The target is a PAS domain-containing protein from Rhizobium.

Target sequence: MSLTQSGSADIGSAADLAEAGVFTWDLGTDTVYADTTLAALFGFDAEVAQSGQPIIHFLDRIDAVDKPRIAQAIHEAIVTGAAYQQDYDILRPDGTRASVSAFGRCFRDAAGTPSHYAGIVCPKADERAPQDSLFWHCLQAYHLARQCGQWDMVRHLELALREFGHPLRATEAMH

Starting binder sequence: MNFEGYSEAEIELLILIEGLKLRKRAKQEIEKDPDSNSPKMKELREIYDEISRNLYMSEEELEELQERFKKAIQ

Co-folded model of the target and the binder:
Amino acid sequence: MSLTQSGSADIGSAADLAEAGVFTWDLGTDTVYADTTLAALFGFDAEVAQSGQPIIHFLDRIDAVDKPRIAQAIHEAIVTGAAYQQDYDILRPDGTRASVSAFGRCFRDAAGTPSHYAGIVCPKADERAPQDSLFWHCLQAYHLARQCGQWDMVRHLELALREFGHPLRATEAMH
Amino acid sequence: MNFEGYSEAEIELLILIEGLKLRKRAKQEIEKDPDSNSPKMKELREIYDEISRNLYMSEEELEELQERFKKAIQ
């Protein structure tokens, strides 16, 4: 966090990072723990989301046209351990909509069985300021470069992502 | 579980999750007496291992494992 900028710039750095929602999902209890940003994206009460809910509560708020693809992608990420990235629309109970890009990965216990899933959900760039759109595109390129094994590109994209002030820890923890 | 209104992909995901929940319940029961060689404990370990090996289980396979678990703990 940069504290050297004063005025509205100081206020913006922590708030910009809060736009990405973060969750962890205990697969053995089917309990998703979401932060306040993720709760707002899906339209849940923050205390309910932070106390834990089954995955079906989240799936039911995904636009019907996206649901089968997202369920399949999550299932494959759990079984294979591969990094997950998918775009979808959320339909909130109040009738509003959010277009998002979600990133996640499944972790395994000592026996090699899926145990936890963690991820982030970001509003899509086309609903955001141009600087946020640039960040979103760099993040997409970073994940593709990792999938293709282009490690020099990954290194350059990591440096580029640092220019936006977002914590790479959240991105790296989603591996 | 009532799957009315869900796509095949959603149902498959929910079945996987229910299997992983059952696996954890079996582990919790095993941990109550981990050195036991009773038929109950052997069955619970088998249920645990079967789920660990079959993450693409069908609804019918899940229901069979759930019934075996119920019998084992009674």

All structures and all gains or losses in binding described here are computed predictions, and none has been checked by measurement.

## Step 1: S7P

S7P is predicted to bind more weakly than the starting design. The binder's Ser7, in the loop before helix 1, rests against target Pro68. With proline there, the complex cannot be modelled reliably, perhaps because the ring restricts the backbone entering the helix.

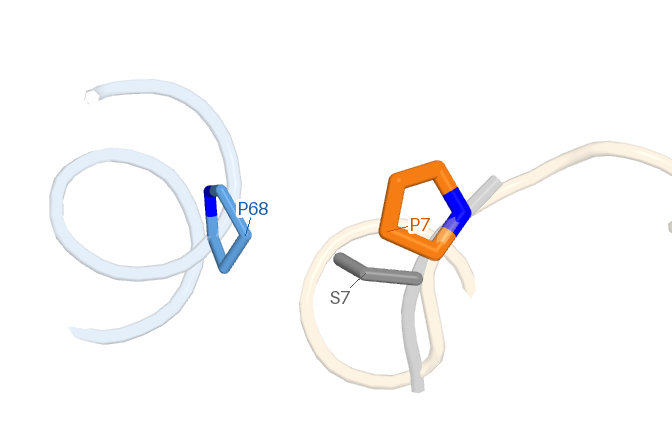
S7P beside target Pro68, overlaid on the earlier pose, with the old side chain gray, the new one orange and target residues blue. The close-ups each come from a single predicted structure, whose polar contacts are dashed; a bond that most other predictions lack is treated as absent in the text.

## Step 2: K24R

With K24R, predicted binding becomes much tighter. The binder's Lys24, on helix 1, forms a salt bridge with target Asp26 and touches Gly28 and Thr29. Arginine keeps the bridge and the Gly28 contact but leaves Thr29. Its broad guanidinium group may pair better with the carboxylate. This variant becomes the current lead.

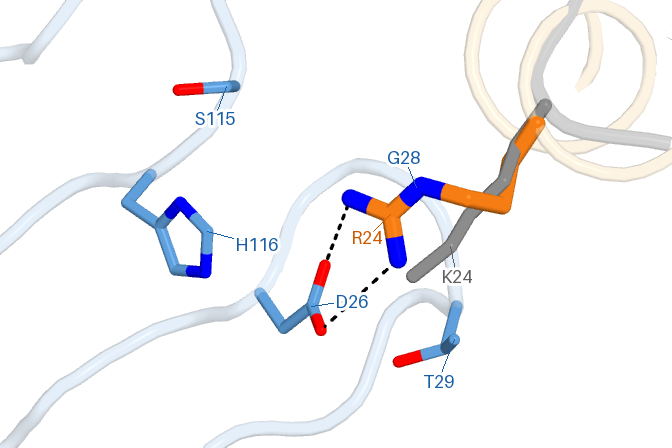
K24R with target Asp26, Gly28 and Thr29.

## Step 3: L13T

L13T is predicted to bind far more weakly than the current lead. On binder helix 1, Leu13 nestles against target Ala71, Ile74 and His75. Threonine is shorter, more polar and less suited to a helix, which could explain why no convincing complex emerges.

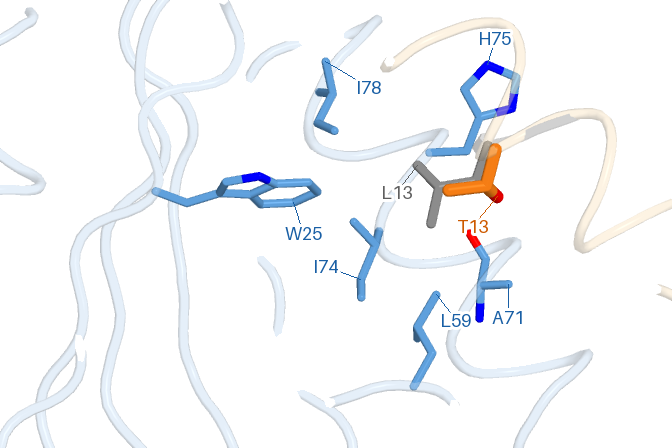
L13T overlaid on the earlier pose, near target Ala71, Ile74 and His75.

## Step 4: E10D

Predicted binding weakens sharply with E10D. The binder's Glu10 lies along target Lys67 and Ala71, whereas the aspartate variant has no dependable placement. Since the charge is unchanged, the likely cause is aspartate's shorter reach or its poorer fit in helix 1.

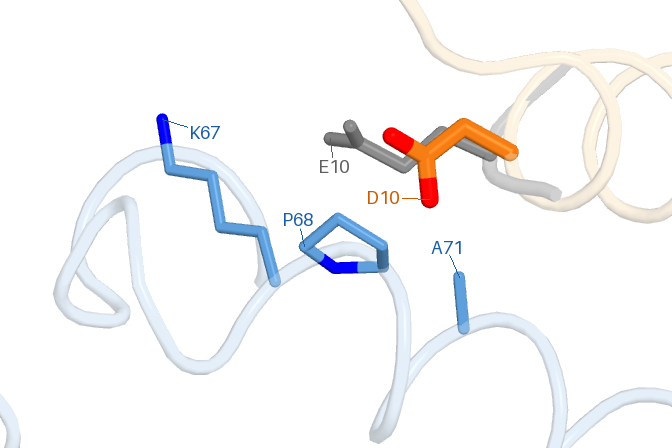
E10D overlaid on the earlier pose, near target Lys67 and Ala71.

## Step 5: L20Q + K21R

This pair is expected to bind much more weakly. In binder helix 1, Leu20 meets target Leu27, and Lys21 lies across target Gly28, Thr29 and Asp30. The variant's position is uncertain. Glutamine may disrupt a nonpolar contact, or arginine may fit poorly, but their effects cannot be separated.

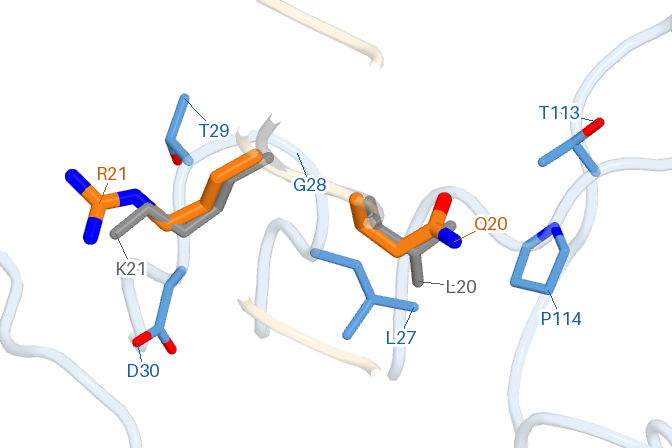
L20Q + K21R with target Leu27, Gly28, Thr29 and Asp30.

## Step 6: L14F + I17M

L14F + I17M brings a large predicted loss of binding. The binder's Leu14 touches target Ile56, while its Ile17 sits against target Trp25 and Asp30. Both replacements are hydrophobic, yet the model finds no clear arrangement, suggesting that shape matters at one or both of these helix 1 positions.

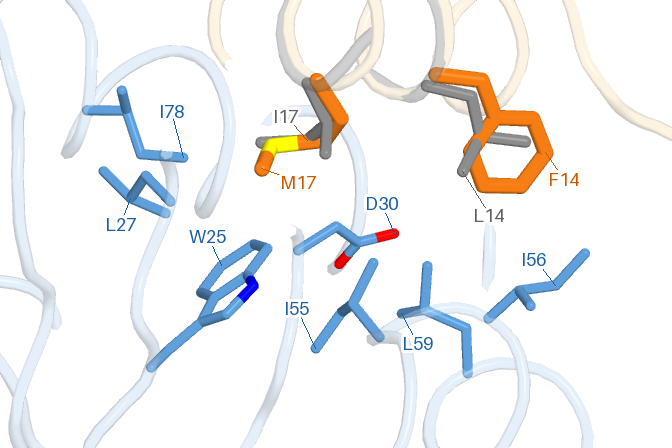
L14F + I17M with target Trp25, Asp30 and Ile56.

## Step 7: L14H + R23M

The prediction for L14H + R23M is far weaker binding, with no trustworthy structure. Histidine puts a polar ring where binder Leu14 meets target Ile56. Methionine cannot reproduce the salt bridge to target Asp109 or the hydrogen bond to Thr113 made by Arg23 of binder helix 1. Either mutation could be responsible.

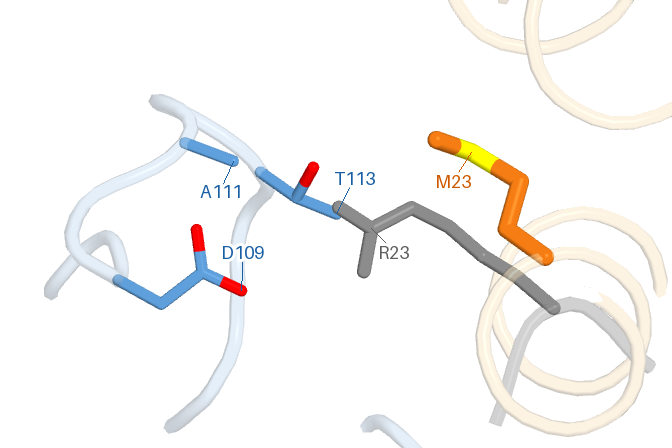
R23M with target Asp109, Ala111 and Thr113.

## Step 8: L16N + K21L

Together, these mutations are predicted to bind much more weakly. Binder Leu16 covers target His75 and Ile78, a surface that small, polar asparagine probably suits less well. Leucine at binder position 21 removes a positive charge near target Asp30. The resulting model is too uncertain to show new contacts.

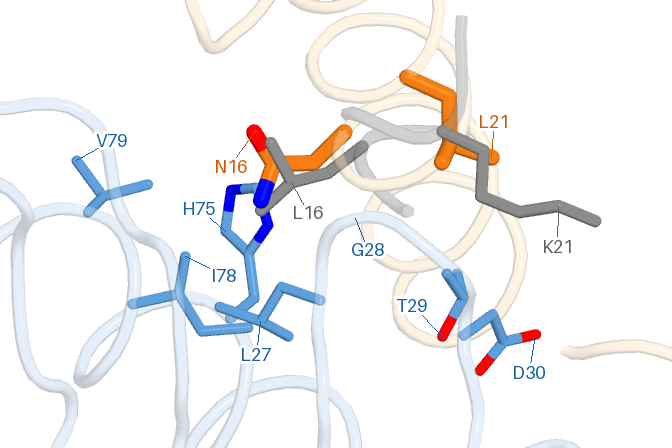
L16N + K21L with target Thr29, Asp30, His75 and Ile78.

## Step 9: Y6K + I17T

Modelled binding falls steeply with Y6K + I17T. The binder's loop residue Tyr6 leans on target Ile56 and hydrogen-bonds to Asp60. Lysine could in principle pair with that aspartate, while threonine at binder position 17 offers less nonpolar surface to target Trp25. No reliable structure is available to test either idea.

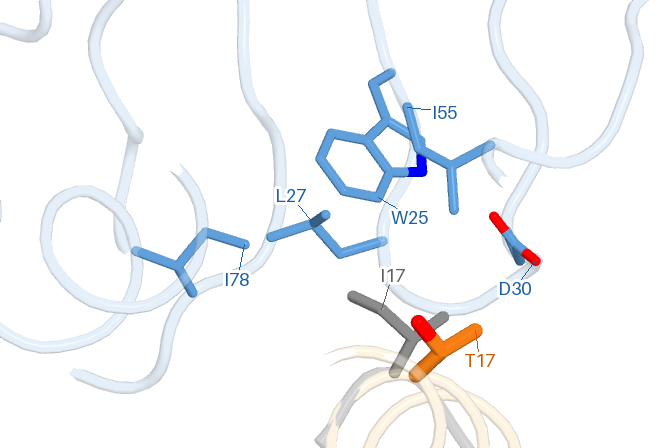
I17T overlaid on the earlier pose, near target Trp25 and Asp30.

## Step 10: Y6H + L20H

The double histidine variant is predicted to bind far more weakly, and its placement is unresolved. At binder position 6, histidine may fall short of target Asp60, which tyrosine reaches. At position 20, it brings polarity to the contact with target Leu27.

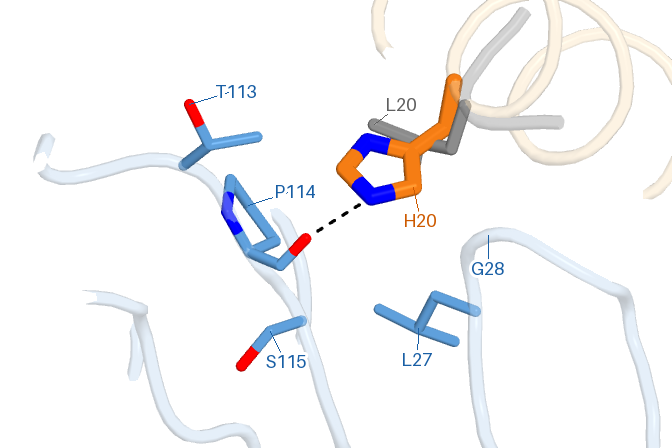
L20H with target Leu27, Thr113 and Pro114.

## Step 11: R24K + S52N

R24K + S52N is expected to weaken binding greatly. It restores the lysine facing target Asp26 and replaces Ser52 of binder helix 2, which hydrogen-bonds to target Thr113. The complex is no longer well defined. Step 2 suggests that losing arginine contributes, leaving asparagine's share unknown.

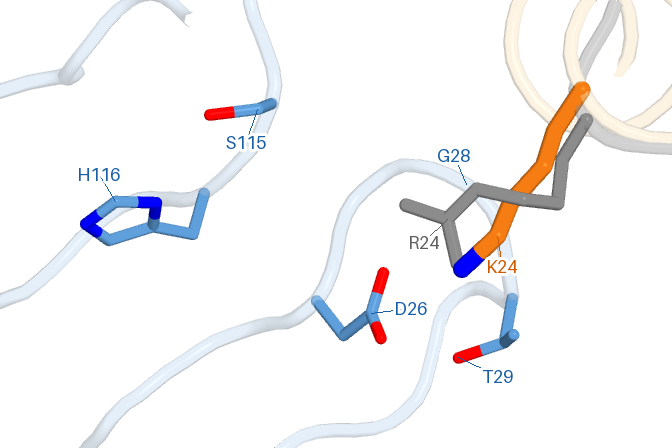
R24K with target Asp26, Gly28 and Thr29.

## Step 12: Y6R + L20M

Y6R + L20M is predicted to bind much more tightly. The binder's Arg6 keeps the contact with target Ile56 and turns the hydrogen bond to Asp60 into a salt bridge. Its Met20 still meets target Leu27, although Lys21 no longer touches target Gly28.

The new charge pair may help, as may a flexible side chain that stays nonpolar at position 20, unlike glutamine or histidine. Neither mutation is tried alone, so the credit goes to the pair. Both join Arg24 in the current lead.

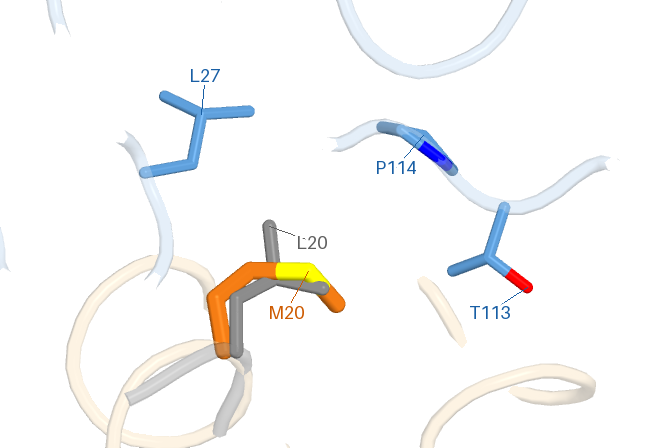
L20M with target Leu27, Thr113 and Pro114.

## Step 13: L14N + L16M

Relative to the updated lead, this variant is predicted to bind far more weakly. Binder Asn14 loses leucine's contact with target Ile56 and finds no lasting substitute. Binder Met16 retains target His75 and Ile78, and Met20 adds target Pro114. The lost nonpolar contact is one possible cause, but a poorer fit of Met16 cannot be excluded.

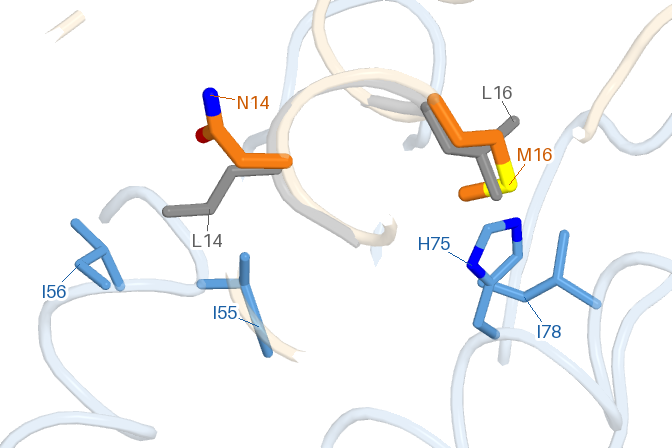
L14N + L16M with target Ile56, His75 and Ile78.

## Step 14: S7A + L13I

A large drop in predicted binding follows S7A + L13I, and the model cannot place the binder with confidence. Alanine removes the hydroxyl of binder Ser7 beside target Pro68. Isoleucine reshapes the side chain facing target Ala71, Ile74 and His75. Like threonine in step 3, it branches close to the backbone, which may suit this site poorly, though S7A could also contribute.

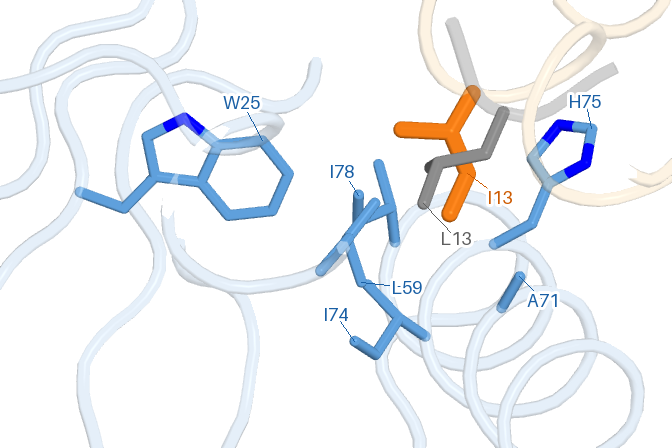
L13I with target Ala71, Ile74 and His75.

## Step 15: E12P + L55R

E12P + L55R is predicted to bind more tightly. Early in binder helix 1, Glu12 only grazes target His75, whereas proline settles against it. In a binder loop, Arg55 keeps leucine's contacts with target Val79 and Pro114, gives up a backbone hydrogen bond to His75 and forms one to the backbone of Gly112.

The new contacts may outweigh some apparent costs. Binder Arg55 and Arg6 now lie near like charges, target Arg108 and Lys67 respectively, and binder Ser7 and Leu14 lose touch with the target. The two mutations are carried forward together, their separate contributions unknown.

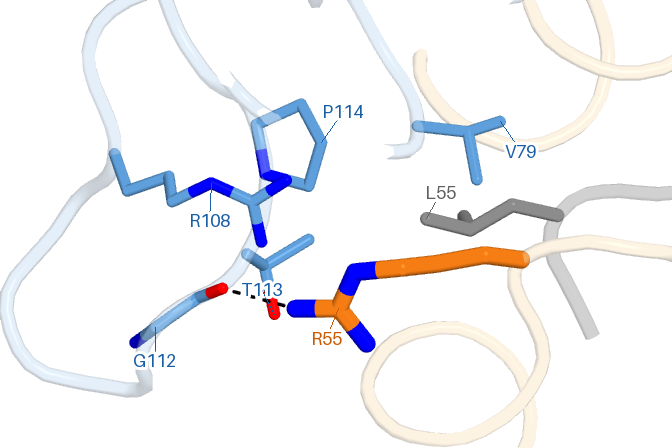
E12P + L55R, showing position 55 with target Val79, Arg108, Gly112 and Pro114.

## What the target wants from a binder

The best design overall carries Y6R + E12P + L20M + K24R + L55R and is predicted to bind much more tightly than the start.

Final binder sequence: MNFEGRSEAEIPLLILIEGMKLRRRAKQEIEKDPDSNSPKMKELREIYDEISRNRYMSEEELEELQERFKKAIQ

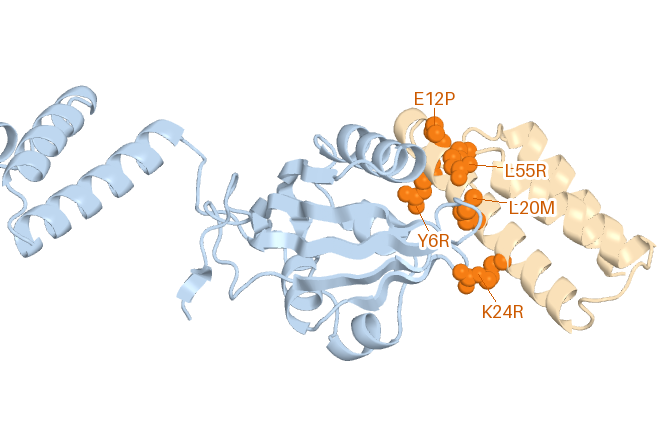
The final complex, with the target pale blue, the binder pale orange and the mutated side chains as orange spheres.

The predictions favor a helix with a nonpolar face. Binder Leu13 and Leu16 cover the target surface formed by Ala71, Ile74, His75 and Ile78, while binder Ile17 meets target Trp25 and Met20 meets target Leu27. Binder Pro12 and Tyr56 add packing against target His75, and Arg55 reaches the target loop around Gly112.

Around this core, the modelled interface uses binder arginines at positions 6, 23 and 24 to pair with target Asp60, Asp109 and Asp26 respectively. Only at position 24 is the benefit of arginine isolated.

Single mutations argue against proline at binder position 7, aspartate at 10 and threonine at 13. Paired mutations suggest, less firmly, avoiding polar side chains at 14, 16, 17 and 20 and keeping the positive charge at 23. Even replacements that preserve charge or hydrophobicity can weaken predicted binding, so length and shape appear to matter as well.